# A nanobody against a ketosteroid isomerase-like protein

The target was a ketosteroid isomerase-like protein from Hephaestia caeni, and the sequence used may represent one domain of it. The site lay mostly on its β-strands, with nearby loops and a small piece of helix at the margins.

Target sequence: MTDTPESMNLLADRFFTAVEAGDIDMIANIYAEDGIIWKSFDEIETTAAQSLAYLAGARGRLRDVKYKNIRRSVFAGGFVQQHRYTCIRRSDGKAFDFPACLVVTVQDNRFVRIEEYYDSTNRKELISGD

The binder was a nanobody of 115 residues, whose three variable loops (CDR1, CDR2 and CDR3) sat on a conserved framework.

Starting nanobody: EVQLVESGGGLVQTGDSLRLSCAASGSISDGAMFAWFRQAPGKQRELVARVSKGDNTFYADFAKVRFTISRDTAKQTVYLQMSSLRPEDTAVYYCAVIRRSSLYWGQGTQVTVSS

The predicted pose of the binder on its target:
């Protein structure tokens, strides 16, 4: 399914829509079982299971999660996506809006690795409040 | 703004080695990721290798044994050492950098491997 640019874009669209919706089951179906998520600000690798647990908890902490201004560059075996991430923190109603870049590796129609690059200043505030 | 200049490409024979270089201009902050991609005629662009903050590397399966990515942080330069080259390695090789949250591409350098 991801052997064409069109099929890769469809998979990516499904993933980000699922994150916006808090659809943990869909995200779990897209993650490879041994998938890894890495973030530039702390350089920690987390497992797909750890990421799913975080995202499930995020539904109670964040609302109005949106990916805006998406620019995606598809390549064989994955894509790079630049976007703005926006959300509202439920505890105090604070709005967040920051740019990010993701490098995603795809094998067998599943995400085997996601590397997330953020401006550390903007991302630290959101993470600290989580 | 980041500008990328690739060099080191050329025509070589099967079994040869080449070292590609990519020099980045402009300030590159913490968290930069450097990568090499390639695109053969009529084919989709594909990742070859990338190196991130902390010098963690990732290689495509075809590159794991024969290619090595490295970087010189002081010179803001990334290298791709290619060995045991094969005709299927013929492609334009592109340098890419992520600085903060922005992706930048070089113009590419041609590598041609004759049988």
């Amino acid at each position: 399914m991801t052997d064409t640019p069109e099929s890769m874009n469809l998979l990516a669209d499904r993933f980000f829509t699922a994150v916006e919706a808090g659809d943990i089951d869909m995200i779990a179906n897209i993650y490879a079982e041994d998938g890894i998520i890495w973030k530039s600000f702390d350089e920690i690798e987390t497992t797909a299971a750890q990421s799913l647990a975080y995202l499930a908890g995020a539904r109670g902490r964040l609302r109005d999660v949106k990916y805006k201004n998406i620019r995606r560059s598809v390549f064989a075996g994955g894509f790079v996506q630049q976007h703005r991430y926006t959300c509202i923190r439920r505890s105090d109603g604070k709005a967040f809006d920051f740019p990010a870049c993701l490098v995603v590796t795809v094998q067998d129609n599943r995400f085997v690795r996601i590397e997330e690059y953020y401006d550390s200043t903007n991302r630290k505030e959101l993470i600290s409040g989580d | 703004e980041v500008q990328l200049v690739e060099s080191g490409g050329g025509l070589v024979q099967t079994g040869d080695s080449l070292r590609l270089s990519c020099a980045a201009s402009g300030s590159i902050s913490d968290g930069a990721m450097f990568a090499w991609f390639r695109q053969a005629p009529g084919k989709q662009r594909e990742l070859v290798a990338r190196v991130s903050k902390g010098d963690n590397t990732f290689y495509a399966d075809f590159a794991k044994v024969r290619f090595t990515i490295s970087r010189d942080t002081a010179k803001q330069t990334v290298y791709l050492q290619m060995s045991s080259l094969r005709p299927e390695d013929t492609a334009v090789y592109y340098c890419a950098v992520i600085r903060r949250s922005s992706l930048y591409w070089g113009q590419g350098t041609q590598v041609t491997v004759s049988s």

All structures and effects on binding described here were inferred by computation, and none was measured. Residues are numbered sequentially along each chain, without an antibody numbering scheme.

In the starting model, the nanobody's framework residues F37, Q44 and L47 gathered around target F75. From CDR1, M33 rested on target Y117, and from CDR2, R50 paired with target E115. CDR3 lay across the target's strands. Each step made one change to the parent, meaning the best design up to that point, and was judged against it.

## CDR2 and the target's glutamates

The first step was N56->K, in CDR2, and predicted binding to the target was improved. The asparagine had made no lasting contact, whereas the lysine formed a salt bridge with target E45. Lysine carries a positive charge on a long, flexible side chain, so the gain plausibly came from reaching an acid that the short, neutral amide had left unpaired. K56 was carried forward.

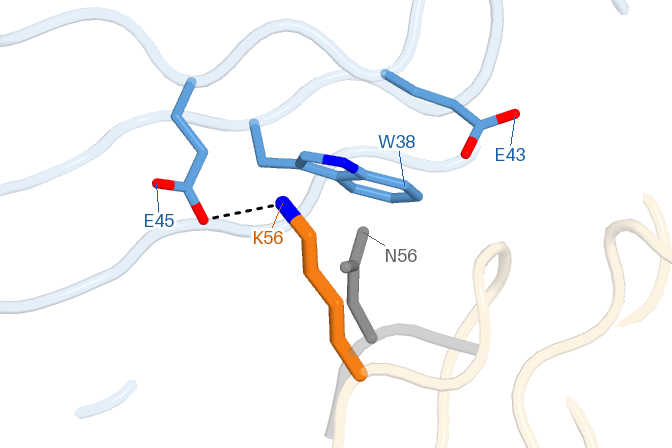
The N56->K change, with the old side chain in gray, the new one in orange, and target W38, E43 and E45 in blue. Here and below, any dashes link polar atoms that lie close in one sampled model; the text goes by what most predictions agree on, which may be fewer bonds.

## The middle of CDR3

The binder was next altered by S101->N, and its modelled grip on the target was loosened. Serine and asparagine both sat against target P99 and A100, so the larger side chain found no new partner. Further along the loop, binder L103 lost its packing against target Q82. This suggested that making room for the amide disturbed the fit of neighbouring residues, and the serine stayed.

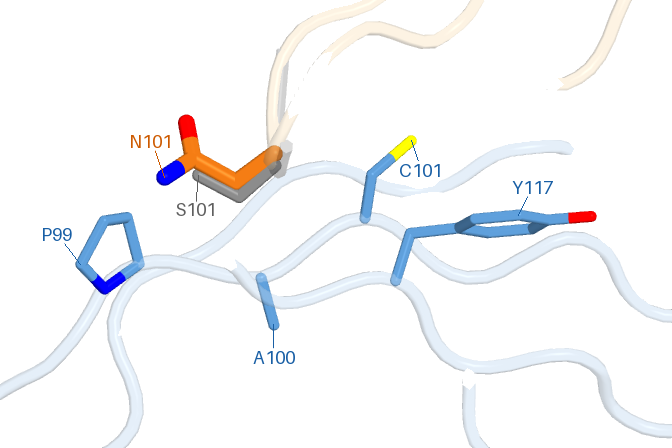
The S101->N change beside target P99, A100, C101 and Y117.

In terms of binding, the R100->V variant was predicted to be impaired. The arginine had paired with target D119 in the starting model, although in this parent it only grazed target Y117 and Y118. Valine settled against D119. A nonpolar group can shield a carboxylate from water while offering it no hydrogen bond, which may explain the loss. The change was dropped.

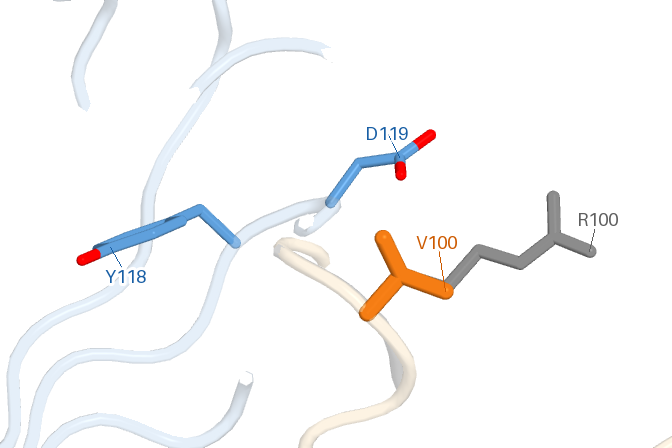
The R100->V change beside target Y118 and D119.

## CDR2 opposite target E43

Under K53->S, computed binding was roughly preserved. The lysine had lain against target W38 and E43 and formed a salt bridge with the latter, while serine made a hydrogen bond to E43. In this setting, one polar contact apparently stood in for the other. With no clear gain, the parent kept its lysine.

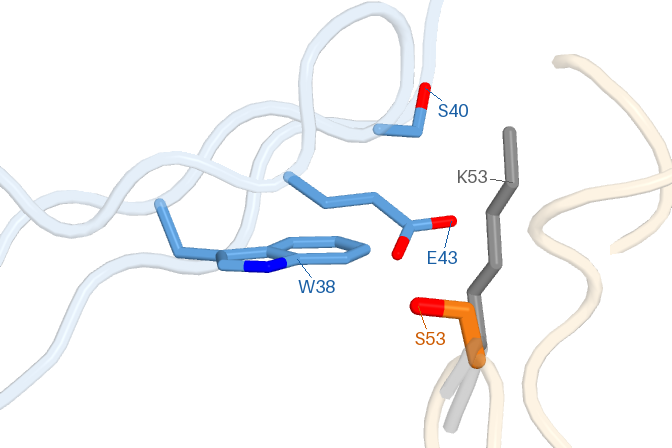
The K53->S change beside target W38, S40 and E43.

## CDR3 across the strands

The change L103->A shortened a CDR3 side chain, and the predicted grip was tightened. Leucine had touched target V80 and Q82, with a hydrogen bond from its backbone to Q82. Alanine gave up V80 but kept both interactions with Q82.

New contacts also appeared elsewhere. Binder Q44 hydrogen-bonded to the backbone of target A76, the backbones of binder R100 and target Y118 bonded to each other, and binder W105 met target S73. One reading is that leucine had propped the surfaces apart and alanine let them settle together. A103 joined K56 in the parent.

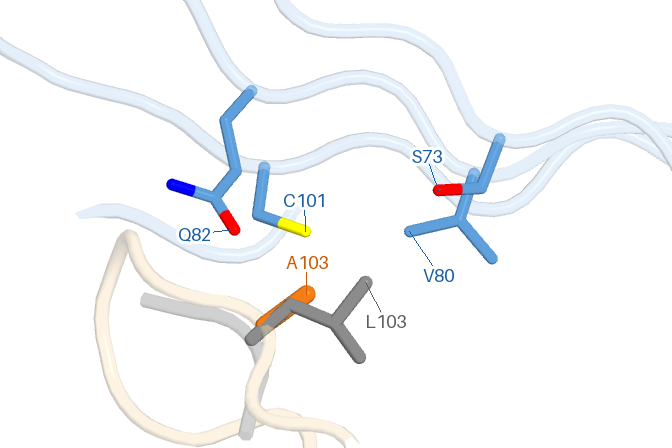
The L103->A change beside target S73, V80, Q82 and C101.

The R100->S variant of this new parent was essentially unchanged in predicted binding. Here the arginine had both a backbone hydrogen bond with target Y118 and a salt bridge with target D119. Serine kept only the backbone bond, and binder Q44 also lost its bond to target A76. The salt bridge therefore seemed dispensable, which made a missing charge an unlikely explanation for the earlier valine result. R100 remained in the parent.

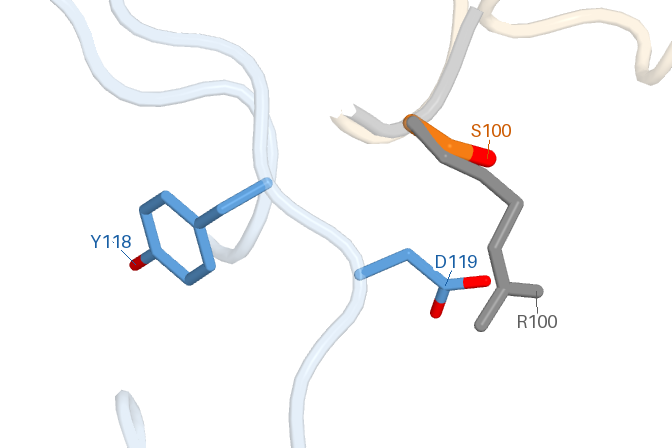
The R100->S change beside target Y118 and D119.

## CDR2 beside target W38 and E43

K53->S was then tried again, now in the parent carrying A103, and modelled binding was impaired. The lysine's salt bridge with target E43 disappeared, and this time serine only brushed target W38 and E43. Binder R50 gained a hydrogen bond to target T105, and binder K56 regained its salt bridge with target E45, which this parent had lacked. However, binder Q44 lost its bond to target A76, and binder W105 left target S73 and V80.

The same change thus fared differently in two parents, perhaps because the short serine could reach E43 in only one of them. The lysine was retained.

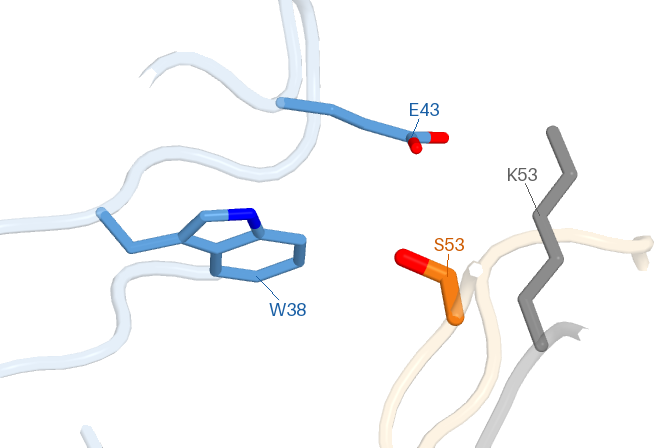
The K53->S change in the A103 parent, beside target W38 and E43.

## CDR3 from target D119 to Q82

With R100->Y, the binder's computed hold on the target was loosened. Tyrosine preserved the backbone bond with target Y118, but pressed against target D119 where arginine had formed a salt bridge. Valine and tyrosine had now both crowded this aspartate and both fared worse, while serine had been tolerated. The likely cost lay in covering an acid with a largely nonpolar side chain. Tyrosine was not kept.

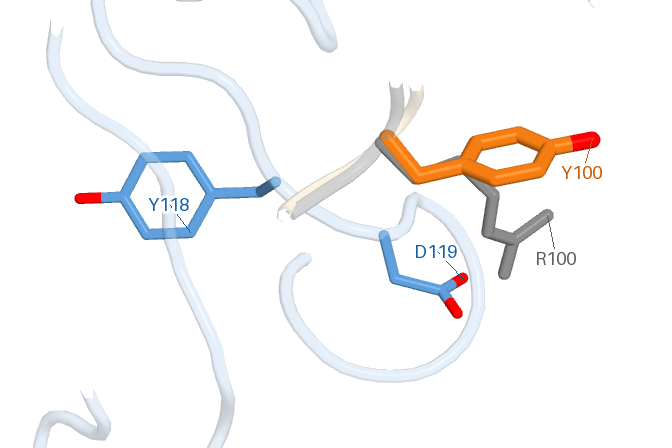
The R100->Y change beside target Y118 and D119.

The S101->V variant was expected to bind less well than the parent. Valine kept serine's contacts with target P99 and A100, and added packing on target Y118 and a backbone hydrogen bond to target Q82. Against that, binder R100 lost its backbone bond with Y118, and binder W105 lost target V80. Like asparagine, valine seemed to be accommodated at the expense of nearby contacts, so S101 stayed.

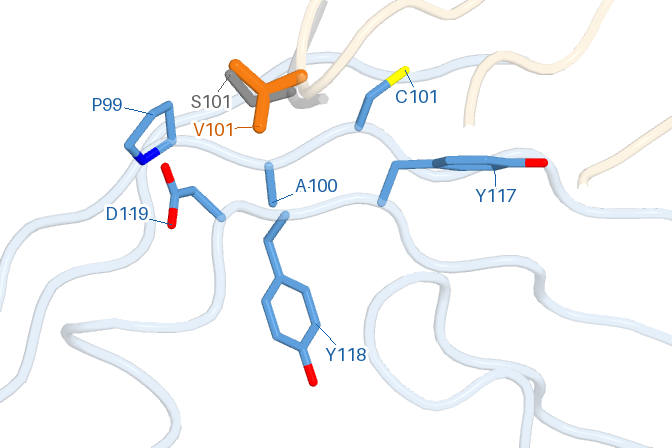
The S101->V change among target P99, A100, C101, Y117, Y118 and D119.

Predicted binding under S102->D was impaired. The serine had made only glancing contact with target Q82 and C101. Aspartate formed a hydrogen bond to Q82, but the backbone of binder A103 lost its own bond to that glutamine. The new side chain may have competed for the same partner, or paid a price for bringing a charge into the interface. It was discarded.

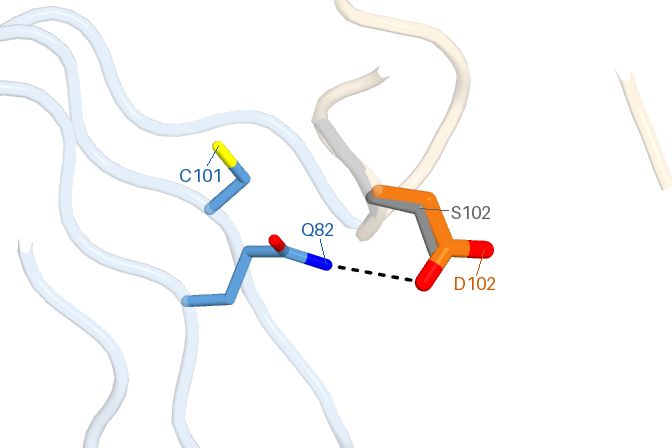
The S102->D change beside target Q82 and C101.

The binder was then altered by S102->N, which left its modelled grip about as it was. Where serine had skimmed target Q82 and C101, asparagine hydrogen-bonded to Q82, and the backbone bond from binder A103 survived. Asparagine and aspartate are nearly the same size, so the comparison pointed to charge or the lost backbone bond as aspartate's problem. The extra bond brought no clear benefit, and the parent kept S102.

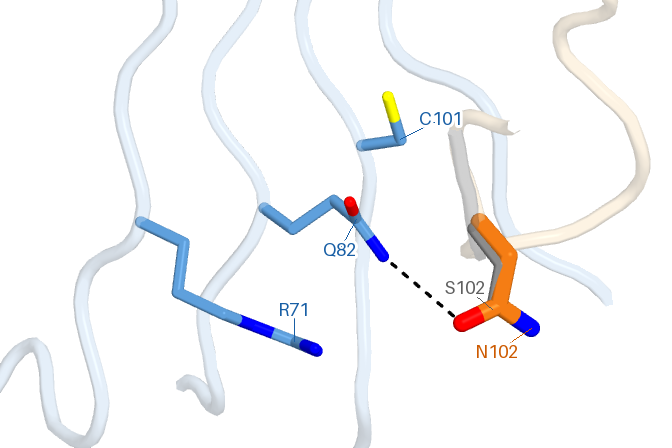
The S102->N change beside target R71, Q82 and C101.

For the A103->G variant, predicted binding was severely impaired. Alanine had rested on target Q82 and bonded to it through the backbone. With glycine, the nanobody could not be placed reliably on the target, so there were no new contacts to interpret. Glycine removes the methyl group and gives the backbone much more freedom, either of which might have unsettled CDR3. The benefit of shrinking this residue stopped at alanine, which was retained.

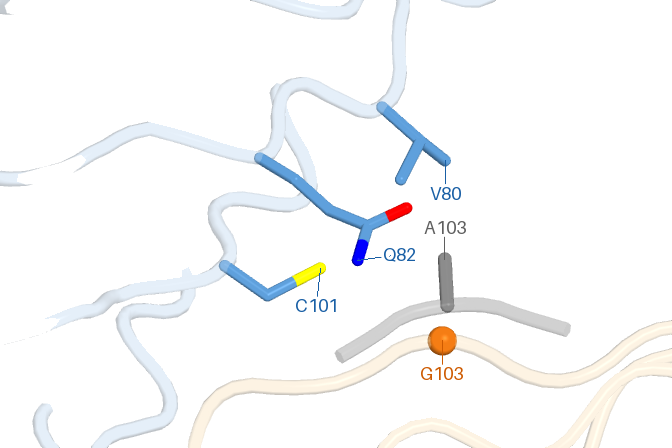
The A103->G change beside target V80, Q82 and C101.

## Position 53 of CDR2

Under K53->V, binding was computed to be weaker. Valine leaned on target W38 in place of the lysine's salt bridge with target E43, and binder Q44 lost its bond to target A76. Hydrophobic contact with the tryptophan apparently did not compensate. Among the replacements at this position, only the one that kept a polar bond to E43 had matched its parent. K53 stayed.

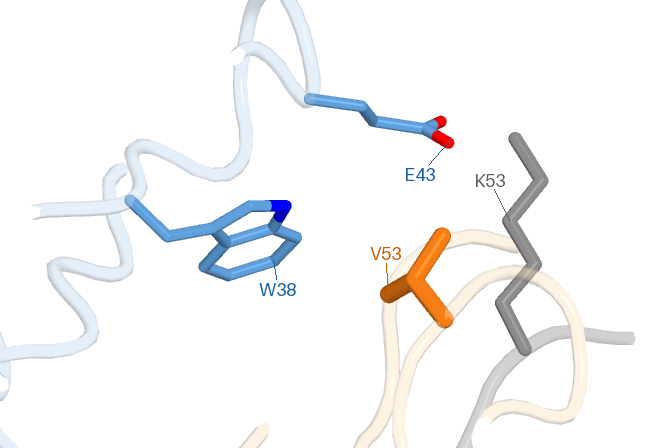
The K53->V change beside target W38 and E43.

## Along the CDR3 loop

The change S102->G greatly loosened the predicted grip. Although serine had hardly touched target Q82 and C101, the glycine variant yielded no trustworthy model of the complex. Such light contacts did not explain so large a loss. Since asparagine had been tolerated here, a reasonable inference was that the loop needed a residue less flexible than glycine to hold its shape. The parent was left as it stood.

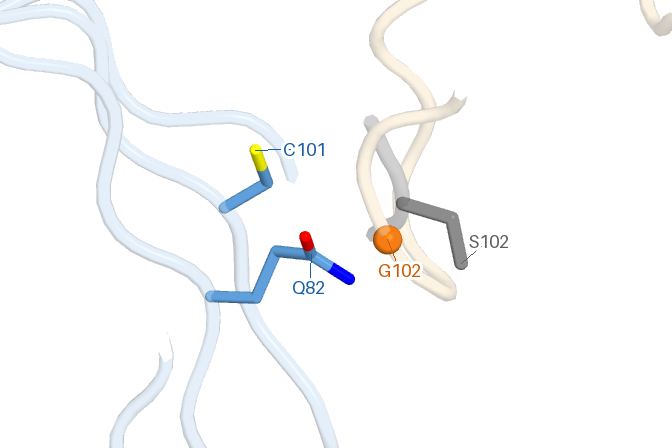
The S102->G change beside target Q82 and C101.

The R99->S variant was improved in predicted binding. Neither arginine nor serine made a persistent contact with the target. Elsewhere, binder Q44 lost its bond to target A76, and binder R100 lost its salt bridge with target D119, so the contacts did not account for the gain. An effect on the loop's preferred shape was possible, but remained a guess. S99 was carried forward.

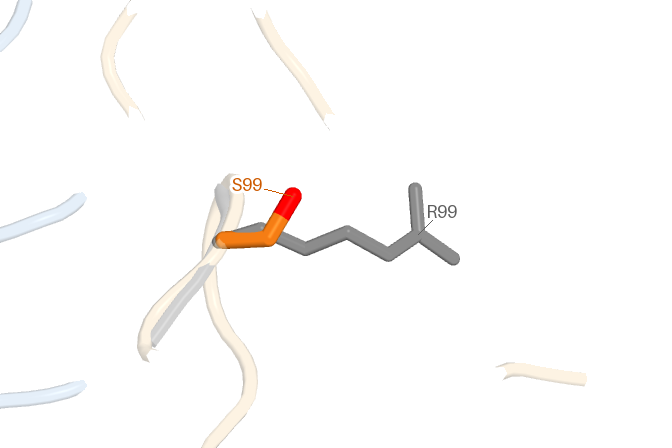
The R99->S change, with no target residue near enough to be drawn.

## The interface as a whole

The best design combined N56->K, L103->A and R99->S. It was predicted to bind far better than the starting nanobody, and its interface was modelled with confidence.

Final nanobody: EVQLVESGGGLVQTGDSLRLSCAASGSISDGAMFAWFRQAPGKQRELVARVSKGDKTFYADFAKVRFTISRDTAKQTVYLQMSSLRPEDTAVYYCAVISRSSAYWGQGTQVTVSS

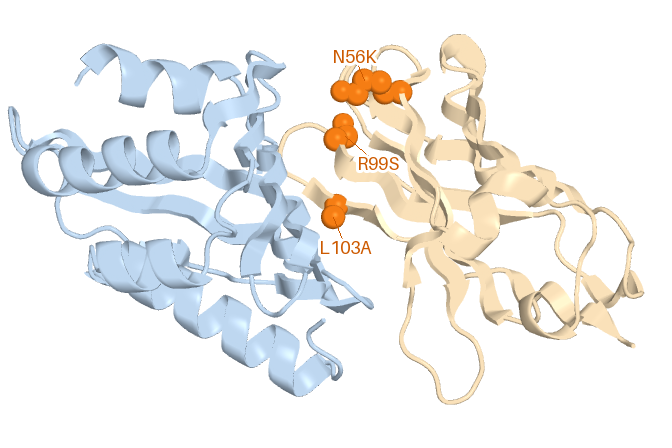
The final complex, with the target in pale blue, the binder in pale orange, and the side chains that differ from the start as orange spheres.

In the final model, much of the interface rested on positions that were never varied, so their ideal side chains remained untested. Binder M33 and I98 offered nonpolar surface to target V103 and Y117, binder F37 and R45 lay on target F75, and binder W105 covered target S73 and V80. Binder Q44 met the target's N-terminal stretch, while binder R50 paired with target E115 despite the nearby positive charge of target R113.

In CDR2, the predictions favored lysines facing the target's glutamates: K53 for its salt bridge with target E43, and K56, although its bridge with target E45 came and went and was absent from the final model. In CDR3, they favored small side chains, with serine at 99, serine at 101 against target P99 and A100, and alanine at 103. Backbone hydrogen bonds from binder positions 100 and 103 to target Y118 and Q82 accompanied that fit. Position 100 accepted arginine or serine, and position 102 accepted serine or asparagine.

The predictions argued against leaving target E43 without a polar partner, setting valine or tyrosine against target D119, enlarging binder position 101, or placing aspartate at 102. Most strongly, they argued against glycine at binder positions 102 and 103.